# A nanobody on the strands of a DUF3558 domain

The starting design was a nanobody set against the strands and neighbouring loops of a DUF3558 domain-containing protein from Thioalbus denitrificans.

Target sequence: MLRAVGRSMNPRRGVACWALMLALAGCVDDSDSGKGATAGSAPDRIDLCTIVTQADASALFGNPARPQAGTPVLDQNMLGECLWTWDSGSSNQLLQARVWSGARYYRAPADARSLGFVDRGFIQVHPLGGVDVEWVQTGRTVSLSYSSVGPDVPGAANRTEAVEALARKLKDRL

Starting nanobody: QVQLVESGGGLVQVGGSLRLSCVVSGSIFNYPTMGWYRQAPGKRREMVADIERYGAINYAGSVKGRFTISRDNAKKTSYLQMNNVKPEDTGVYYCRLVYFLEYWGQGTQVTVSS

The two are predicted to dock like this:
């Protein structure tokens, strides 16, 4: 098998400057507008925001959730991602849901607790204001992450049971 | 306010290496999800790699084994080490941060030439 002769790369003048190319930024692909998030363009993609809904996120937050118009992930490893947020200017809440192909298990710190509704899963409350839930289901990995910060919202740990309950609902809907 | 600035893009020969950096400015707490995405002309933006809030690392299948993502939380910086680059790695690379909102950088061009 032949290989290229890697002699020299000559990045002669290229060392720098290309930071600005582009500006195609203004030309974001509009095929993703609203409807581009459907599963129609890739097999096995999941429109996860129809499963973890605005009402679910709003109930978890105690505030009206807004969608983030995230870019669809087009990799065979991530089947879906959904972001819900609320922002008061001084306080914020985020709910992030993801589904990955394949069984993946984040190795939690020693104090993570097992989930009672699945054989492989955990819930972890983080000191800096997050509750993460992750489990394996039908050969896929599902994660649900809740965060809050600021004076107008309770700390995320106060929502631990609600996040776990939402995770159970999500399991039943997948 | 939170801003992301990518650097390190440029021309690189096939089989070569390049390291991208993304520096976050503004007030964030530790442990955001930080990631790298790329977009080739005429294609949709796709995930390259990310580090989830509490340490899990994910790679696109097309880059696994060749690219390495890391971060330095004290410097609020994410790195993408690109090794053994191929022509299909050409594109604009964007840093993404998911903290309490989703943020994107302006992008840095990587061009792989033979």
């Amino acid at each position: 098998m032949l290989r290229a002769v890697g002699r020299s790369m000559n990045p002669r003048r290229g060392v720098a400057c290309w930071a600005l190319m582009l500006a195609l930024a203004g030309c974001v692909d509009d095929s993703d507008s609203g409807k581009g998030a459907t599963a129609g363009s890739a097999p096995d993609r999941i429109d996860l925001c129809t499963i973890v809904t605005q009402a679910d996120a709003s109930a978890l937050f105690g505030n009206p959730a807004r969608p983030q118009a995230g870019t669809p992930v087009l990799d065979q490893n991530m089947l879906g991602e959904c972001l819900w947020t609320w922002d008061s200017g001084s306080s914020n809440q985020l709910l992030q849901a993801r589904v990955w192909s394949g069984a993946r298990y984040y190795r939690a710190p020693a104090d993570a607790r097992s989930l009672g509704f699945v054989d492989r899963g955990f819930i972890q409350v983080h000191p800096l204001g997050g509750v993460d839930v992750e489990w394996v289901q039908t050969g896929r990995t599902v994660s649900l992450s809740y965060s809050s910060v600021g004076p107008d919202v309770p700390g995320a740990a106060n929502r631990t049971e609600a996040v776990e309950a939402l995770a159970r609902k999500l399991k039943d809907r997948l | 306010q939170v801003q992301l600035v990518e650097s390190g893009g440029g021309l690189v020969q096939v089989g070569g290496s390049l390291r991208l950096s993304c520096v976050v400015s503004g007030s964030i707490f530790n442990y955001p999800t930080m990631g790298w995405y790329r977009q080739a002309p005429g294609k949709r933006r796709e995930m390259v790699a990310d580090i989830e809030r509490y340490g899990a690392i994910n790679y696109a299948g097309s880059v696994k084994g060749r690219f390495t993502i890391s971060r330095d939380n004290a410097k609020k910086t994410s790195y993408l080490q690109m090794n053994n680059v191929k022509p299909e790695d050409t594109g604009v690379y964007y840093c993404r941060l998911v903290y309490f909102l989703e943020y994107w950088g302006q992008g840095t061009q990587v061009t792989v030439s033979s």

Residues are numbered sequentially along each chain, not by an antibody scheme. Every structure and binding outcome here came from prediction, and none from measurement.

In CDR2, the binder's Asp50 and Glu52 formed salt bridges with target Arg98, while its Tyr54 lay against target Tyr106 and Asp132. In CDR3, Arg96 paired with target Glu81, Val98 rested on target Leu83, and Phe100 covered a patch including target Leu94 and Val149. Each mutant carried swaps in the binder and was compared with its parent, the best design up to that point.

## The CDR2 and CDR3 contacts

Binding with Tyr54 to Lys and Phe100 to Gly was predicted to worsen greatly. No reliable pose emerged, and the parent stayed. The swaps removed Tyr54's ring from target Tyr106 and Phe100's from target Leu94 and Val149. Rings bury broad surfaces that lysine and glycine replace poorly, so either loss could have been responsible.

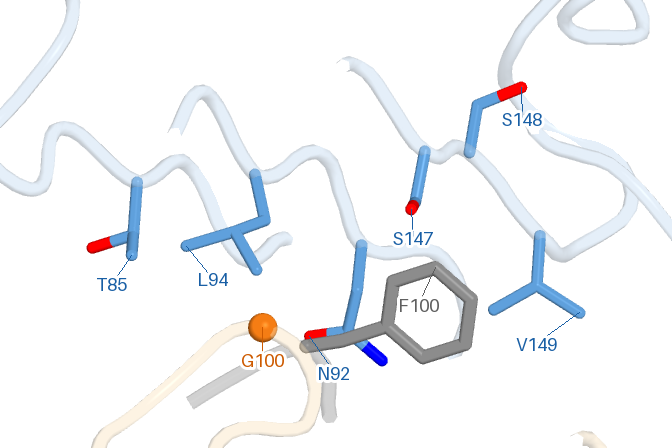
Phe100 to Gly, overlaid on the parent's pose near target Leu94 and Val149, with the old side chain gray, the new residue orange and the target blue. These views use one predicted model apiece and draw its polar contacts as dashes; a bond that most other predictions lack is treated as absent in the text.

Tyr59 to Phe, Leu101 to Gly and Glu102 to Ser together were predicted to improve binding, and this mutant became the parent. Glu102 had sat near the similarly charged target Glu81, whereas Ser102 was neutral and made a backbone hydrogen bond to target Gln68. Gly101, like the leucine, only grazed the target, and position 59 lost its backbone bond to target Asn77 as the pose shifted. Relief of repulsion was a plausible cause, though no swap was isolated.

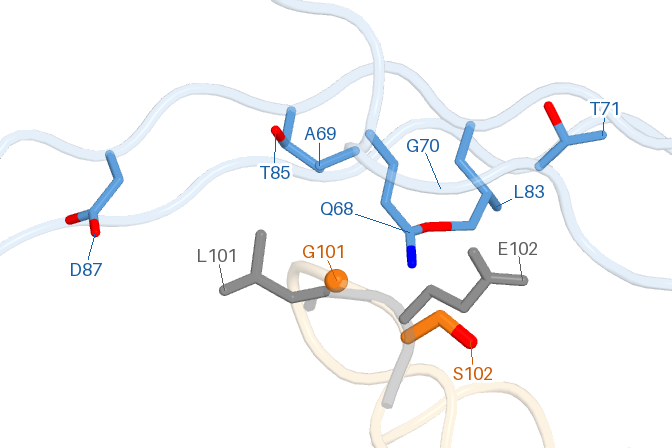
Glu102 to Ser and Leu101 to Gly beside target Gln68, Leu83 and Thr85.

## CDR1 and the charged contacts

Two changes were made next, Asn30 to Asp and Arg53 to Trp, and the predicted outcome was a steep decline in binding. The mutant had no dependable pose and was dropped. Asn30 had only brushed target Leu128, but Arg53 had formed a salt bridge with target Asp132. Removing that positive charge while adding a negative one may have suited the region poorly.

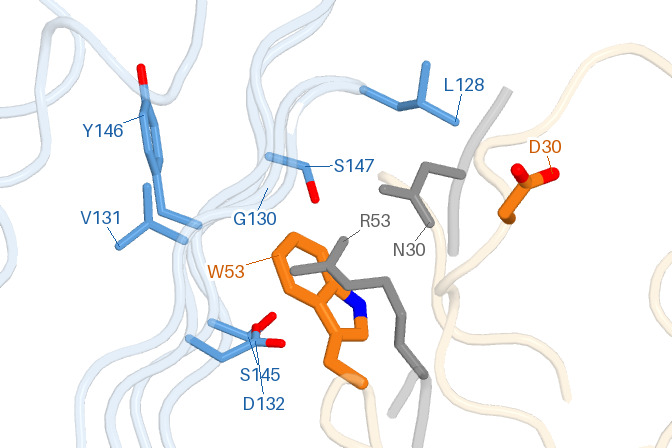
Arg53 to Trp and Asn30 to Asp, overlaid on the parent's pose near target Leu128 and Asp132.

Grafting Tyr31 to Met onto the parent improved its predicted grip, and the swap was kept. Neither side chain touched the target steadily, so the effect was presumably indirect. In the shifted pose, binder Arg53 packed against target His126, and Phe100 reached target Ser148.

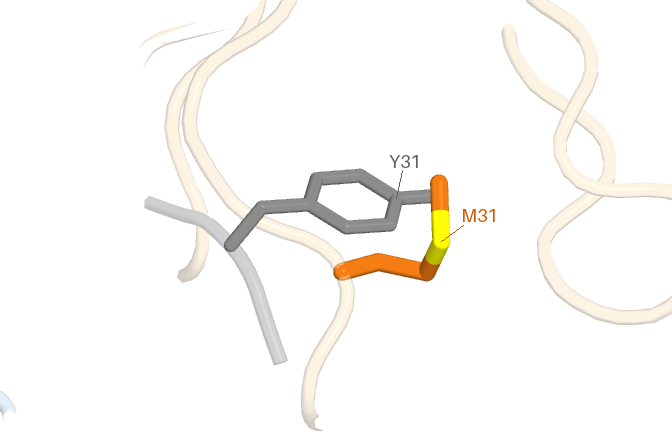
Tyr31 to Met, with the old binder overlaid on the new pose and no target residue close enough to draw.

Binding with Arg96 to Gln was predicted to worsen sharply. No credible pose remained, and the swap was discarded. Arg96 had lain against target Pro72 and paired with target Glu81, despite the nearby positive charge of target Arg98. Glutamine is shorter and neutral, so the salt bridge apparently mattered more than the repulsion.

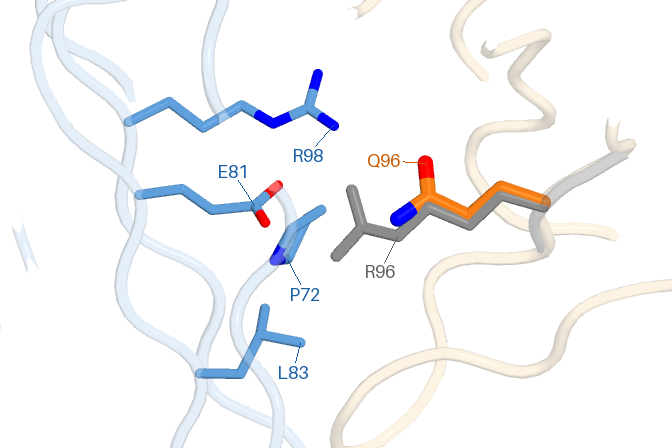
Arg96 to Gln, overlaid on the parent's pose among target Pro72, Glu81 and Arg98.

## The Leu94 patch and the surroundings of Arg98

Thr33 to Arg, Phe59 to Leu and Phe100 to Leu were expected to impair binding severely. This mutant also lacked a reliable pose and was set aside. Thr33 had sat lightly against target Gln96 and Arg98, where arginine would add bulk and a like charge. Leucine offered less flat surface than Phe100 for the target's Leu94 patch, while Phe59 had bonded to target Asn77 only through its backbone. The blame could not be divided.

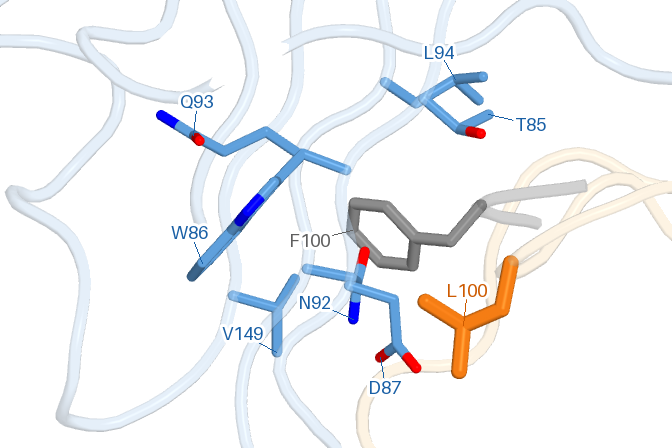
Phe100 to Leu near target Asn92, Leu94 and Val149.

The parent then received Asn58 to Phe and Phe100 to Tyr, and the predicted result was a large decline. With no trustworthy pose, neither was kept. Asn58 had packed against target Trp100 and hydrogen-bonded to target Arg104, a bond that a phenyl ring cannot make. Tyrosine preserved the ring at binder position 100, but its hydroxyl may have crowded the patch.

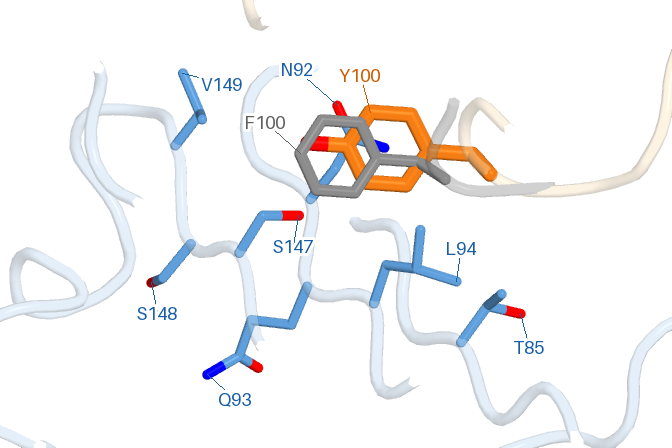
Phe100 to Tyr beside target Asn92, Leu94 and Ser147.

Adding Ile28 to Phe and Thr33 to Ser strengthened the predicted grip and gave a new parent. Position 28 made no steady contact before or after, but Ser33 hydrogen-bonded to target Arg98, which threonine had merely skimmed. The pose shifted, bringing framework Tyr37 onto target Val73 and Met47 onto target Asn77, while binder Glu52 lost its salt bridge with target Arg104. The smaller serine may have allowed a closer approach, although Phe28 could have contributed.

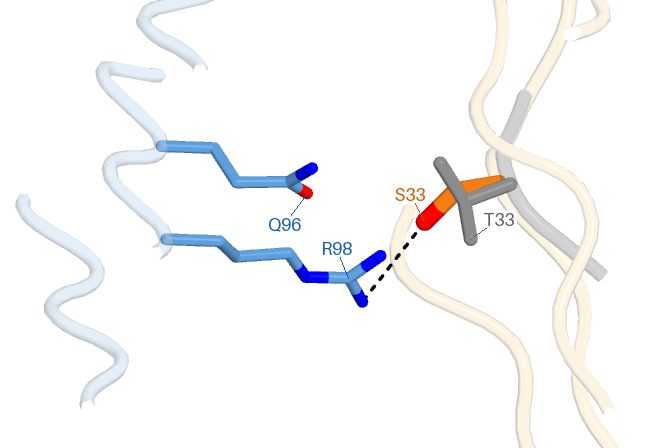
Thr33 to Ser beside target Gln96 and Arg98.

Binding with Ser33 to Ile, Tyr54 to Val and Tyr103 to Phe was predicted to be much worse. No convincing pose appeared, and the parent stood. Isoleucine lacked the hydroxyl that had engaged target Arg98. Valine could hardly replace Tyr54, which by now lay against target Phe122 and hydrogen-bonded to target Glu134. Tyr103 had made no lasting contact.

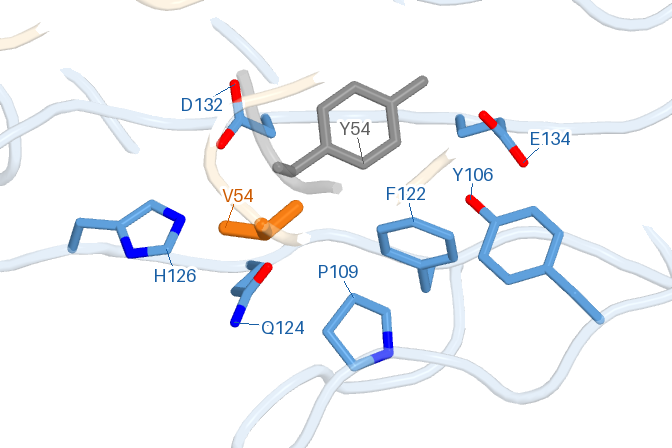
Tyr54 to Val, overlaid on the parent's pose near target Phe122, Asp132 and Glu134.

## The rim and the strand face

Phe59 to Tyr made essentially no difference to predicted binding, so phenylalanine stayed. Phe59 had scarcely reached target Asn77, and tyrosine made no steady contact. The position seemed too peripheral for a hydroxyl to matter.

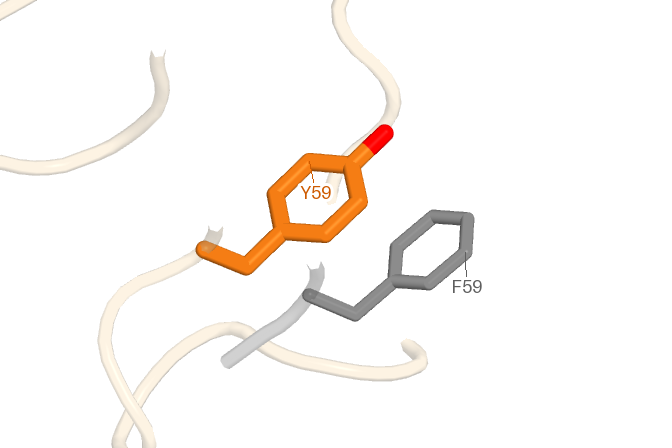
Phe59 to Tyr, with no target residue near enough to draw.

The next mutant combined Ser33 to Asn, Val98 to Ile and Tyr103 to Phe, and its predicted binding declined. Asn33 bonded to target Gln96 in place of Arg98, Ile98 kept valine's contact with target Leu83, and position 103 stayed clear of the target. Binder Glu52 lost hydrogen bonds to target Trp100 and Ser143, suggesting that the shifted pose disturbed the polar network. The parent was retained.

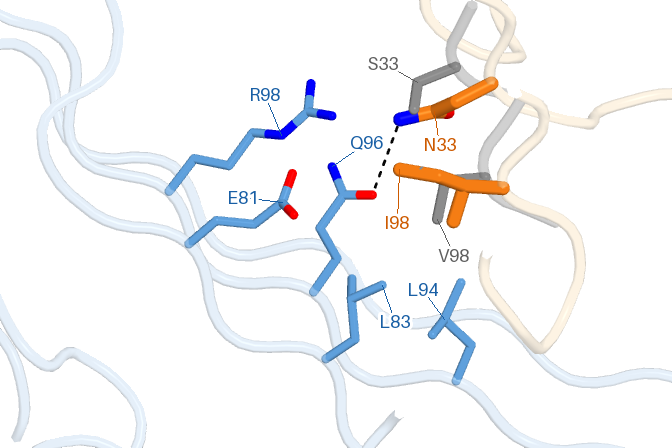
Val98 to Ile and Ser33 to Asn near target Leu83, Gln96 and Arg98.

Grafting Asn30 to Trp, Ser33 to Leu and Phe100 to Ile onto the parent greatly loosened its predicted grip. The mutant, which was not kept, adopted a different pose. Trp30 gave up asparagine's bond to the backbone of target Gly129 and settled on target Asn92 and Val149, previously covered by Phe100. Ile100 moved to target Asp87, and Leu33 lost the bond to target Arg98. The new packing apparently could not compensate.

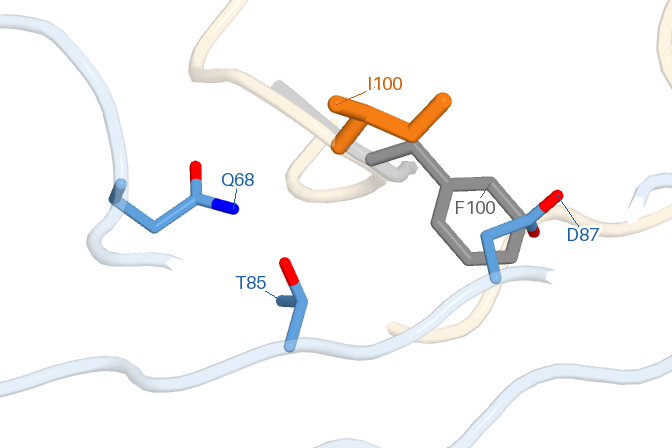
Phe100 to Ile near target Thr85 and Asp87, with the old binder overlaid on the new pose.

Binding with Phe100 to Gly alone was predicted to worsen drastically. No reliable pose survived, and phenylalanine stayed. The ring had spanned target Asn92 to Leu94 and Ser147 to Val149, and glycine offered no side chain to fill that space. This mutant isolated the position, marking the ring as a likely anchor.

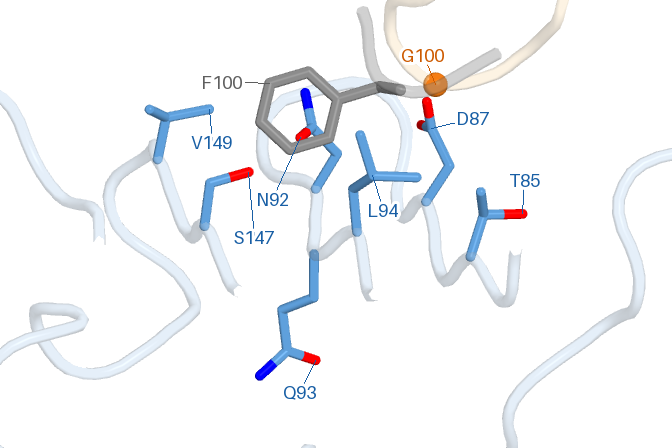
Phe100 to Gly beside target Asn92, Leu94 and Val149.

## The loop flanks and the Phe122 site

Phe59 to Tyr with Tyr99 to Phe was predicted to impair binding, and the pair was dropped. Position 59 still only brushed target Asn77, and neither residue at 99 touched the target steadily. Since Tyr59 alone had been neutral, suspicion fell on Phe99, though the contacts did not explain why.

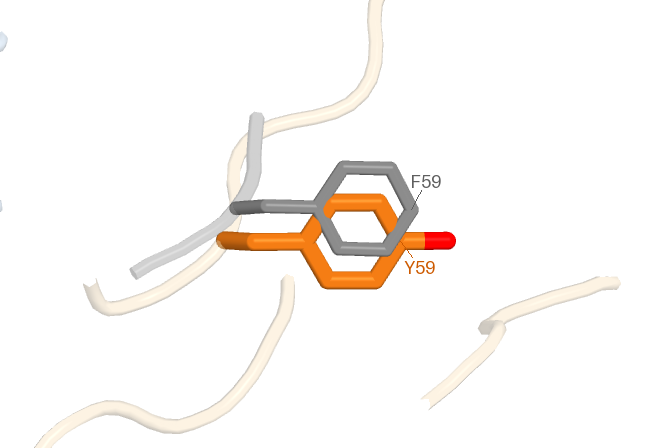
Phe59 to Tyr, shown without target residues because none lay close enough.

Gly26 to Pro, Phe29 to Leu and Tyr54 to Arg were introduced together, and the predicted outcome was a decline. Position 26 stayed off the target, while Leu29 met target Leu128 instead of Val149. Arg54 still touched target Phe122 and formed a salt bridge with target Glu134, but it approached the positive target Arg104 and lost tyrosine's packing on target Asp132 and Ser143. That may have been a poor exchange, and the parent remained.

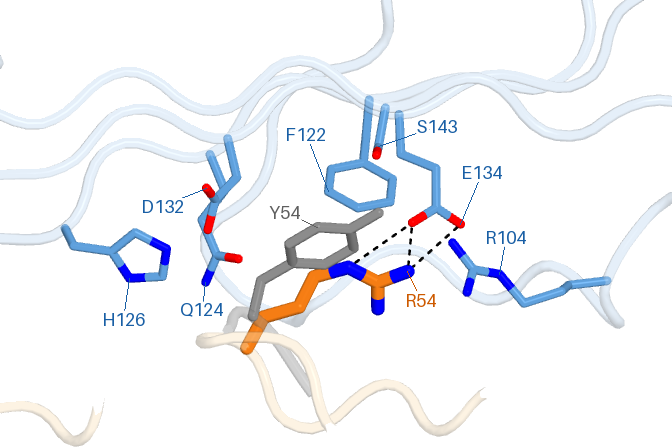
Tyr54 to Arg among target Arg104, Phe122 and Glu134.

Placing Ser27 to Arg, Val98 to Tyr and Tyr99 to Phe on the parent loosened its predicted grip severely. No dependable pose was found, and the swaps were discarded. Ser27 and Tyr99 had made no steady contacts, whereas Val98 had rested on target Leu83. Tyrosine may have been too large there, although the other swaps could have shared the blame.

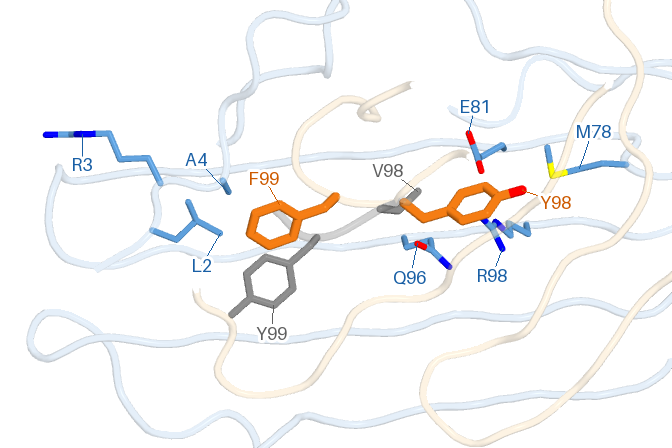
Val98 to Tyr and Tyr99 to Phe, overlaid on the parent's pose near target Glu81, Gln96 and Arg98.

## What the target favored

The best design carried Ile28 to Phe, Tyr31 to Met, Thr33 to Ser, Tyr59 to Phe, Leu101 to Gly and Glu102 to Ser. It was predicted to bind far better than the start, with a confidently modelled interface.

Final nanobody: QVQLVESGGGLVQVGGSLRLSCVVSGSFFNMPSMGWYRQAPGKRREMVADIERYGAINFAGSVKGRFTISRDNAKKTSYLQMNNVKPEDTGVYYCRLVYFGSYWGQGTQVTVSS

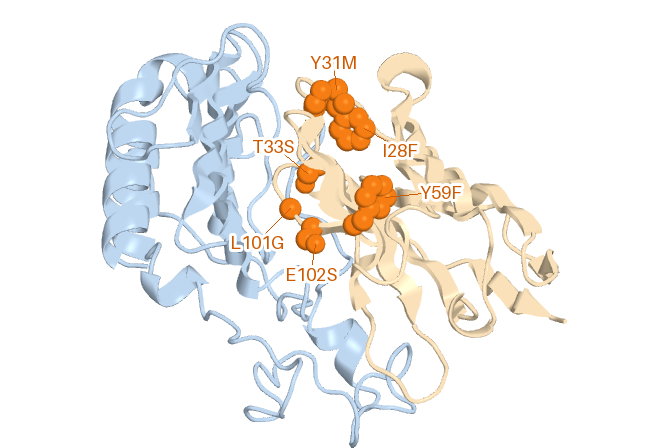
The final complex, with the target pale blue, the binder pale orange and side chains differing from the start as orange spheres.

The predictions most clearly favored two binder residues: Phe100 on the target's Leu94 and Val149 patch, and the positive Arg96 opposite target Glu81. Around target Arg98, the best design placed a small hydroxyl side chain at 33 alongside the acidic Asp50 and Glu52, which were never varied.

Combined swaps gave weaker support to Arg53 beside target Asp132, Tyr54 against target Phe122 and Glu134, Asn58 near target Arg104, and a compact nonpolar residue at 98 on target Leu83. They also argued against bulk at binder position 33, an acid at 102 near target Glu81, and the loss of Tyr99's hydroxyl. Residues without steady contacts still deserved attention, since Met31 improved predicted binding from outside the interface.